Student: The target is a SnoaL-like domain-containing protein, with this sequence: MTTLQDLATRLDQVEAELALHRLAHDYCVGADHRDPVRWEAIWTADAAWETSPDQIFTGIEAIRAAVEQQWQAFPIMQHATANHTVEIDGAAATGRSDVVVLVQLRDHRWIAGGGTYEDEYRREEGSWRIARRRVVRPFDLAPLAPSDGPVYVDEPARANARHADEPHQ
The starting design is a 78-residue minibinder: MEEELRRIFEEEQEEARKIIMNISEEEYREIEREMSRVLEEFIRNEDKMPREEALRELRKALIHILDDYVIEKYRGMI

Folding the sequences together gives this model.
């Protein structure tokens, strides 16, 4: 027989898992849509954002400054996160997800990249937040050529199409 | 037109510190040297191209230089 206490415990677990998955989405939405309120809300005040072994941003002010620098560098940015799994232990949790990202540079070249996020989460005053996000096994591709549109139909390629990574003359 | 070309150079040089994460002073000077070589080529040839074309092409060349450094610094970070 299921008691009200048992149901409350099960609901808390479900709500925690949904909240943790939302953190992964809000990371992408906050960064890609240049939303500083959403971006700051997903982190603990003392969080660490570890983008490489040599590049760690500690605390919310550093994490905000780092994404603002990305916004200056990339006119377009779009993350897609998938395969998010979490392990919850009381007010602490860990998680893992995979990401692919596309960015456009100021010169209109495109970069594809990605990797895996290894996360630590903490529940504070009823809200789950990222306490640590570490990028592991990062990858990127050579910049993609600028696109002038589709070329697979019976029309000529546009006049100014360029090969990727070649200086324009 | 030289003054306008130099203004574009200064604008993109200022952008370098904003868009290139953790730029060292050595890296910044290397970027400046590469950008300066391009600027001097445009100044040397300023009478061979319409003004608006020269300004546009200089900015494109400088942005491309900066974006090559952006690629190297953001590799694996996003």
């Amino acid at each position: 027989m299921t008691t009200l206490q048992d149901l409350a415990t099960r609901l808390d677990q479900v709500e925690a898992e949904l909240a943790l998955h939302r953190l992964a989405h809000d990371y992408c939405v906050g960064a890609d849509h240049r939303d500083p309120v959403r971006w700051e809300a997903i982190w603990t005040a003392d969080a660490a954002w570890e983008t490489s072994p040599d590049q760690i941003f500690t605390g919310i002010e550093a994490i905000r400054a780092a994404v603002e620098q990305q916004w200056q560098a990339f006119p377009i940015m779009q993350h897609a996160t998938a395969n998010h799994t979490v392990e919850i232990d009381g007010a602490a949790a860990t998680g893992r997800s995979d990401v692919v990202v596309l960015v456009q540079l100021r010169d209109h070249r495109w970069i594809a990249g990605g990797g895996t996020y290894e996360d630590e989460y903490r529940r504070e005053e009823g809200s789950w937040r990222i306490a640590r996000r570490r990028v592991v096994r990062p990858f990127d591709l050579a910049p993609l050529a600028p696109s002038d549109g589709p070329v697979y139909v019976d029309e000529p390629a546009r006049a100014n199409a360029r090969h990727a990574d070649e200086p324009h003359q | 037109m030289e003054e306008e070309l130099r203004r574009i150079f200064e604008e993109e040089q200022e952008e370098a510190r904003k868009i290139i994460m953790n730029i060292s002073e050595e890296e910044y000077r290397e970027i400046e040297r590469e950008m300066s070589r391009v600027l001097e080529e445009f100044i040397r040839n300023e009478d061979k191209m319409p003004r608006e074309e020269a300004l546009r092409e200089l900015r494109k060349a400088l942005i491309h230089i900066l974006d090559d450094y952006v690629i190297e610094k953001y590799r694996g970070m996003i």
How does it sit?

Tutor: All structures and outcomes here are computed, and none has been measured. The binder's third helix lies along target residues Leu105 to Ile111. Its first helix and the following loop meet target Gln55, Phe57 and Gln69 to Ala73, with binder Glu12 reaching target Arg106. Its tail reaches the target's strands, where binder Ile78 rests against Val101 and Val103.

Student: What happens with Glu12His, Ile19Ala and Val70Phe?

Tutor: That mutant ranks far worse. It has no reliable predicted pose, so we know only what the old side chains do: Glu12 forms a salt bridge with target Arg106, Ile19 lies against target Gln72 and Ala73, and Val70 meets target Phe74. Any of the changes could be responsible.

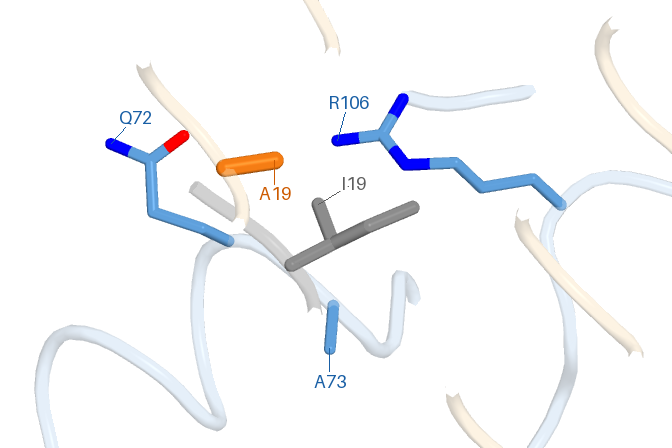
Ile19Ala near target Gln72, Ala73 and Arg106, with the old side chain gray, the new one orange and target residues blue. Throughout, dashed lines are the polar contacts of just the one model drawn; the description keeps to bonds found in a majority of the models.

Student: And Ile19Gln, Asp67Glu and Arg75Met?

Tutor: It ranks worse than the start. Polar Gln19 only grazes the patch that isoleucine covers, and uncharged Met75 gives up the salt bridge to target Asp140. Glu67 gains a salt bridge to target Arg106 but loses aspartate's hydrogen bond to the target's Asp107 backbone.

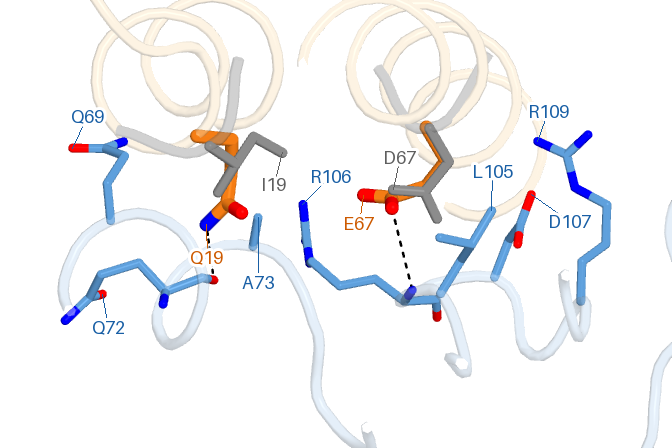
Asp67Glu and Ile19Gln with target Gln69, Gln72, Ala73 and Leu105 to Asp107.

Student: What about Asp68Trp alone?

Tutor: This also ranks worse. Asp68, in the third helix, pairs with target Arg109, whereas tryptophan finds no lasting contact. Binder Asp67 also loses hold of target Arg106. The position seems to suit a polar partner for arginine.

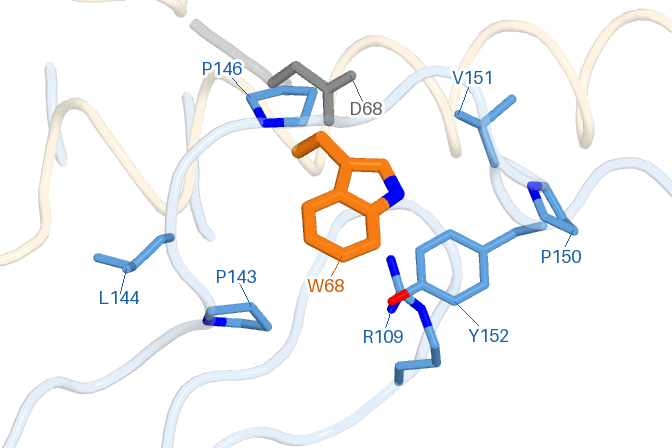
Asp68Trp with target Arg109, Pro143 and Leu144.

Student: How does Ile78Phe fare?

Tutor: It ranks better and becomes the best design so far. The ring keeps isoleucine's contacts with target Val101 and Val103 and adds target Phe74, plausibly filling this hydrophobic site more fully. Elsewhere, binder His64 gains hydrogen bonds to target Arg109, which may contribute.

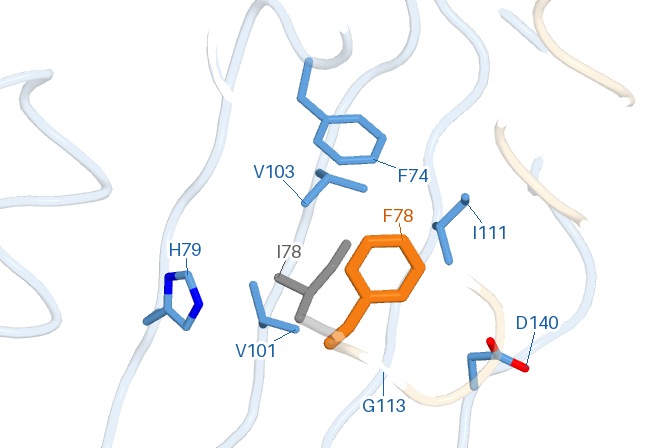
Ile78Phe with target Phe74, Val101 and Val103.

Student: Building on that, what does Ile71Lys do?

Tutor: The mutant ranks worse. From the third helix, Ile71 nestles against target Leu105, Ile111 and Pro143, while lysine keeps only Ile111. A flexible, charged side chain is probably a poor match for this nonpolar patch.

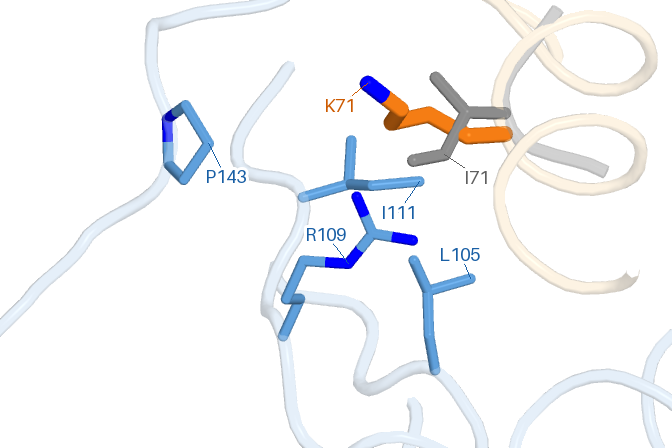
Ile71Lys with target Leu105, Ile111 and Pro143.

Student: Suppose we combine Arg56Tyr, His64Val, Asp68Glu and Tyr74Phe.

Tutor: Together they rank far worse. Val64 cannot make histidine's hydrogen bonds to target Asp107 and Arg109. Glu68 preserves the salt bridge, the binder's new Phe74 still meets target Gln70 and Phe74, and position 56 has no stable contact either way. That makes His64Val the likeliest cause, though it is not isolated.

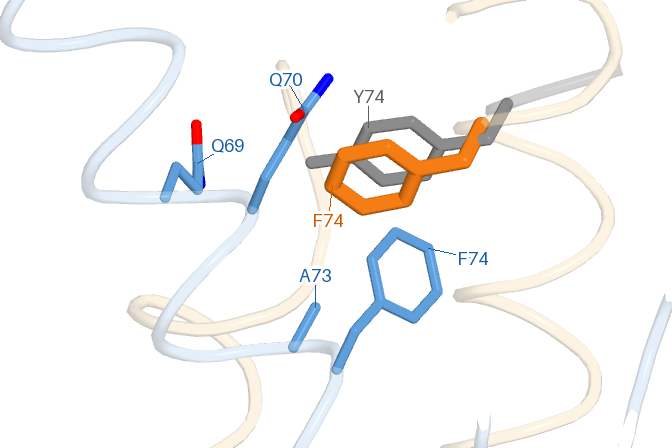
Binder change Tyr74Phe with target Gln69, Gln70, Ala73 and Phe74.

Student: What about Gly76Leu, in the tail?

Tutor: It ranks worse. Leucine picks up contacts with target Ser52 and Pro138, but glycine's backbone hydrogen bond to target Asp140 disappears. Glycine may allow a backbone shape that leucine resists.

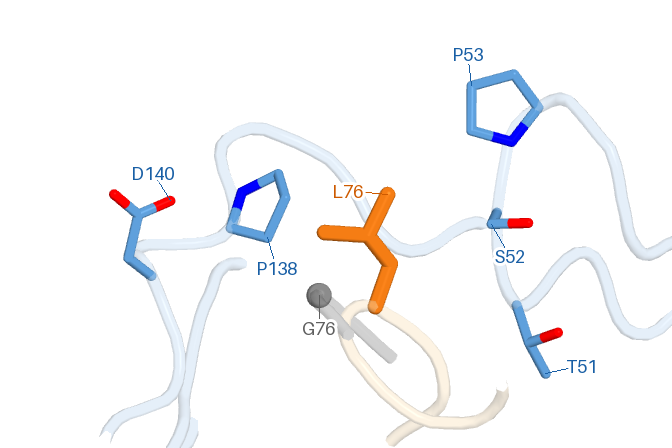
Gly76Leu with target Ser52, Pro138 and Asp140.

Student: And Ile63Met, Asp67Glu and Asp68Glu?

Tutor: Here the design ranks far worse. Met63 and Glu68 keep their predecessors' partners. Glu67 again forms a salt bridge with target Arg106, but loses the hydrogen bonds to the backbone of target Arg106 and Asp107, and binder His64 loses several contacts. Longer side chains may disturb a close fit here, even when the charges look favorable.

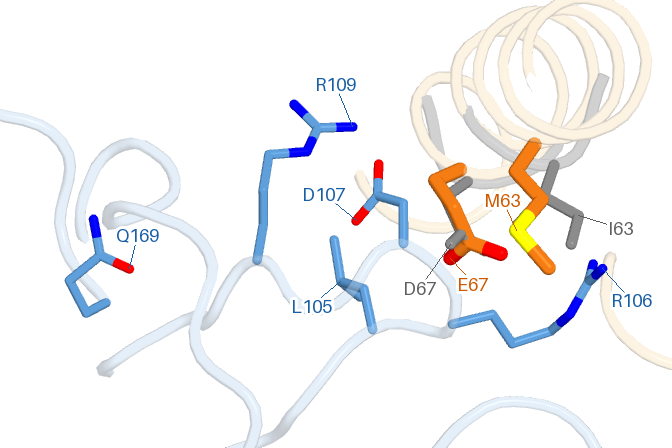
Asp67Glu and Ile63Met with target Leu105, Arg106, Asp107 and Arg109.

Student: How about Glu15Met, Asp68Asn and Met77Gln?

Tutor: This mutant ranks better, so all three changes carry forward. Met15 lies against target Arg106, as glutamate does. Asn68 trades the salt bridge with target Arg109 for a hydrogen bond, suggesting that a charge is not essential there. Gln77 stays against target Thr51 and Ser52, leaves Gln55, and adds a hydrogen bond to Thr51. An amide suits those hydroxyl-bearing neighbors, but the credit cannot be divided.

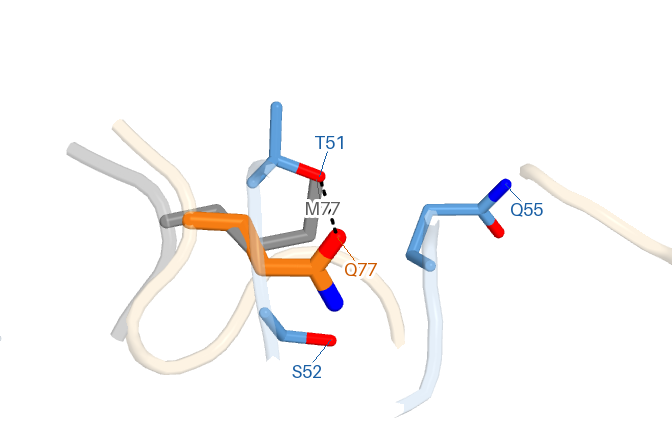
Met77Gln with target Thr51, Ser52 and Gln55.

Student: What does Ile19Val do by itself?

Tutor: It ranks about the same and is not kept. Valine is one carbon smaller but still covers target Gln72 and Ala73, so that carbon appears dispensable.

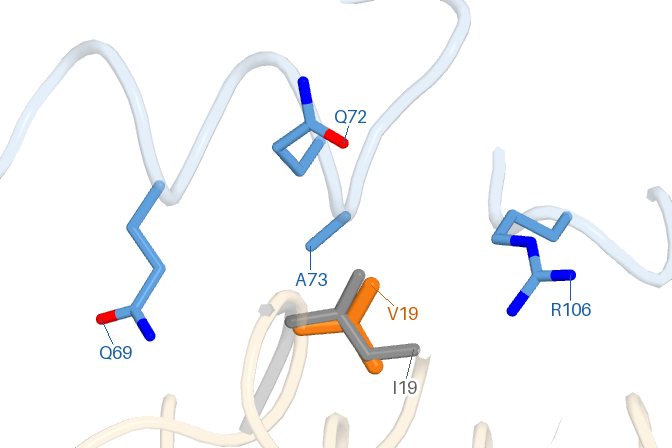
Ile19Val with target Gln69, Gln72 and Ala73.

Student: And Ile19Val together with Met21Pro, Tyr69Phe and Lys73Ala?

Tutor: The combination ranks better and is now the best design so far. In the loop after the first helix, Met21 touches only target Gln55 at this stage, while proline also reaches target Phe57 and Gln69. Binder Arg17 gains a backbone hydrogen bond to that Gln69, so proline may be steadying the loop. Val19 keeps its contacts, and binder positions 69 and 73 have no lasting ones, although they could act indirectly.

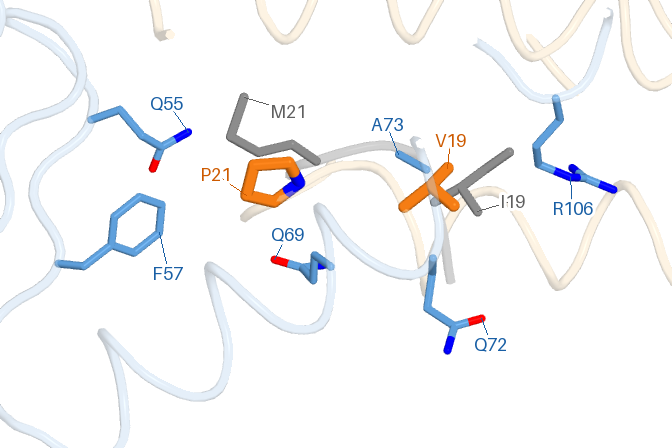
Ile19Val and Met21Pro with target Gln55, Phe57, Gln69, Gln72 and Ala73.

Student: What if Phe78Ile restores the original residue?

Tutor: The ranking is essentially unchanged, and phenylalanine stays. Isoleucine touches target Phe74 and Val101, but lacks the contact with target Val103 and the backbone hydrogen bond to target Tyr117. The contacts do not explain why this costs so little. The ring's earlier advantage seems to depend on the rest of the binder.

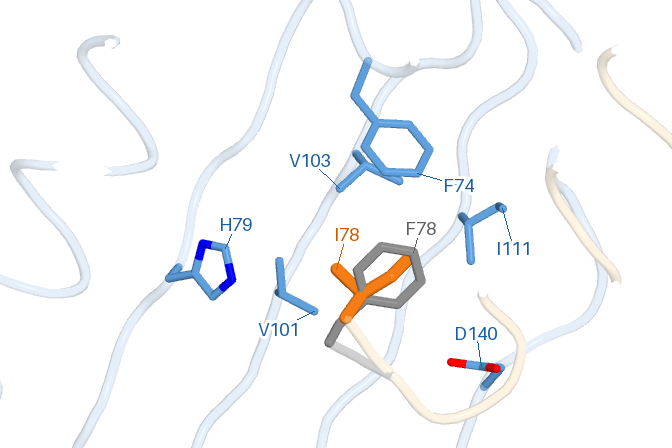
Phe78Ile with target Phe74, Val101 and Val103.

Student: What comes of Lys18Tyr, Ile63Leu, Asp67Asn and Gln77Ile?

Tutor: A mutant that ranks far worse. Leu63 loses touch with target Asp107. Asn67 hydrogen-bonds to that residue but lacks aspartate's bonds to the target backbone, and the hydrogen bonds from binder His64 vanish too. Ile77 cannot replace glutamine's bond to target Thr51, while position 18 stays marginal. Removing the like charges of binder Asp67 and target Asp107 is apparently not enough to offset all this.

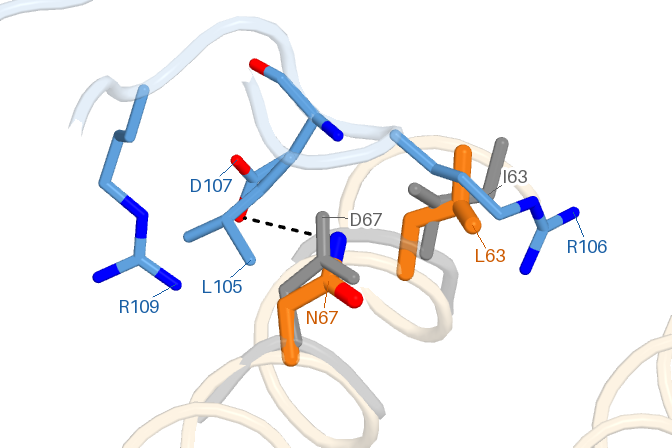
Asp67Asn and Ile63Leu with target Leu105, Arg106, Asp107 and Arg109.

Student: And Ile20His, Asp67His and Gln77Thr?

Tutor: These rank far worse, with no dependable pose to inspect. The replaced residues all make hydrogen bonds: Ile20 through its backbone to target Gln69, Asp67 to the target's Arg106 and Asp107 backbone, and Gln77 to target Thr51. We cannot tell which change matters most.

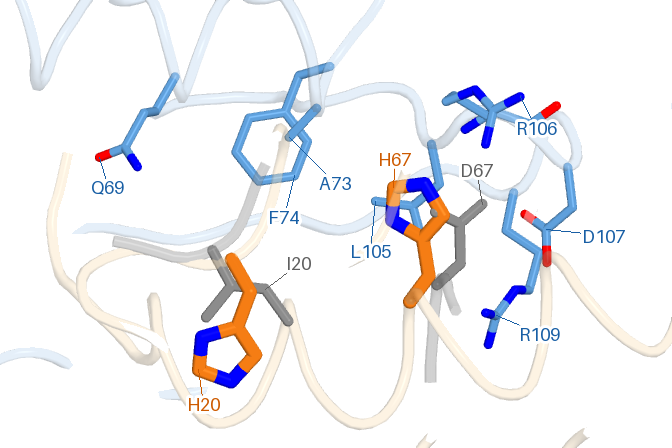
Asp67His and Ile20His with target Gln69 and Leu105 to Asp107.

Student: How does the binder take Tyr74Glu?

Tutor: With this single change it ranks far worse. The tyrosine, in the third helix, lies against target Gln70 and Phe74. Glutamate keeps only the Phe74 contact, and binder Gln77 loses its bond to target Thr51. Putting a charge in place of a broad ring beside an aromatic target residue is probably costly.

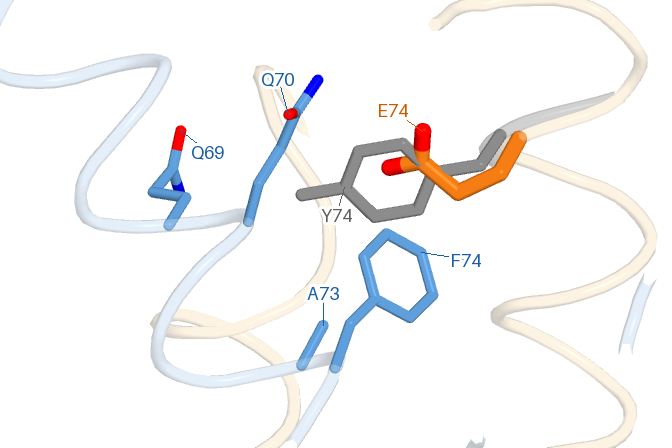
Binder change Tyr74Glu with target Gln70, Ala73 and Phe74.

Student: What about Lys18Glu, Pro21Gly, Asn22Ser and Ile63Ser?

Tutor: That set ranks far worse. Gly21 gives up proline's packing against target Gln55 and Phe57 and only brushes Gln69. Ser22 misses asparagine's hydrogen bond to target Gln55, and Ser63 scarcely reaches target Arg106 and Asp107. Position 18 remains peripheral. The smaller residues seem to leave both regions underfilled.

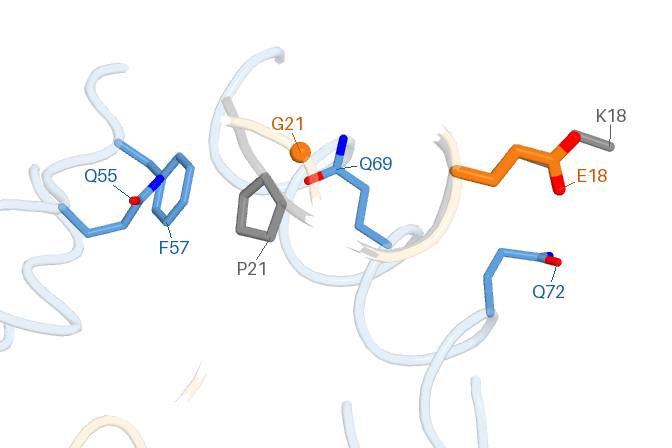
Pro21Gly and Lys18Glu with target Gln55, Phe57, Gln69 and Gln72.

Student: And Val19Trp, Asn22Ser, Ile63Asp and Phe78Tyr?

Tutor: They rank far worse, despite some added contacts. Tyr78 gains hydrogen bonds to target His79 and Asp140, and Ser22 keeps the bond to target Gln55 this time. Trp19 extends to target Arg106, but binder Glu12 and Met15 lose that arginine, perhaps through crowding. Asp63 loses isoleucine's packing and brings a negative charge toward the target's Asp107 region. No single cause is established.

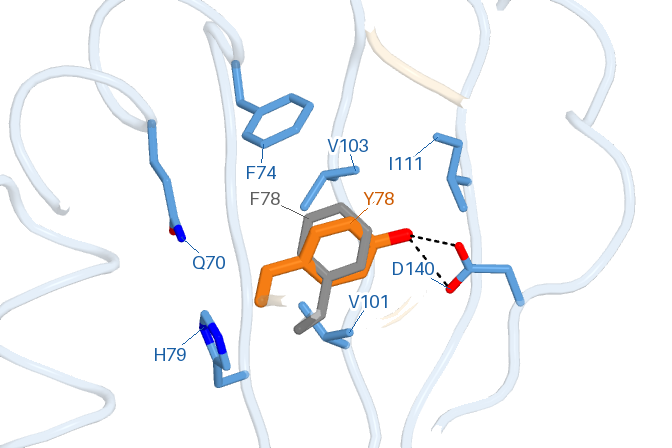
Phe78Tyr with target Phe74, His79, Val101, Val103 and Asp140.

Student: Which design is best overall?

Tutor: The one carrying Glu15Met, Ile19Val, Met21Pro, Asp68Asn, Tyr69Phe, Lys73Ala, Met77Gln and Ile78Phe. It ranks far better than the start, and its interface is predicted with confidence. Its sequence is: MEEELRRIFEEEQEMARKVIPNISEEEYREIEREMSRVLEEFIRNEDKMPREEALRELRKALIHILDNFVIEAYRGQF

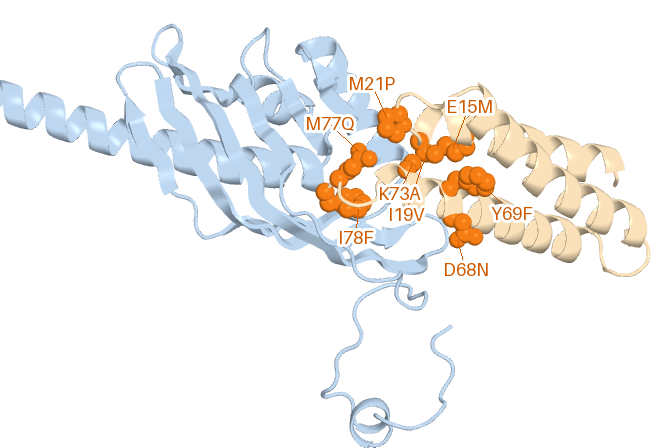
The final complex, with the target pale blue, the binder pale orange and side chains that differ from the start as orange spheres.

Student: So what does this target want from a binder?

Tutor: The predictions favor a hydrophobic center with well-placed polar groups around it. The clearest evidence comes from single changes. Binder position 71 suits a nonpolar side chain against target Leu105 and Ile111, and position 74 an aromatic one against target Gln70 and Phe74. Position 76 favors glycine, and 68 a polar partner for target Arg109. Position 78 accepts phenylalanine or isoleucine near target Val101, and 19 accepts valine or isoleucine against target Gln72 and Ala73.

Grouped changes suggest, less firmly, keeping binder Ile63, His64 and Asp67 against the target's Arg106 to Arg109 stretch. They also point to Pro21 and Asn22 near target Gln55, and Gln77 beside target Thr51.

The predictions argue against lysine at 71, glutamate at 74, tryptophan at 68 and leucine at 76. Be wary, too, of shrinking 21 or 63, or of trading Asp67's hydrogen bonds to the target backbone for a tempting salt bridge.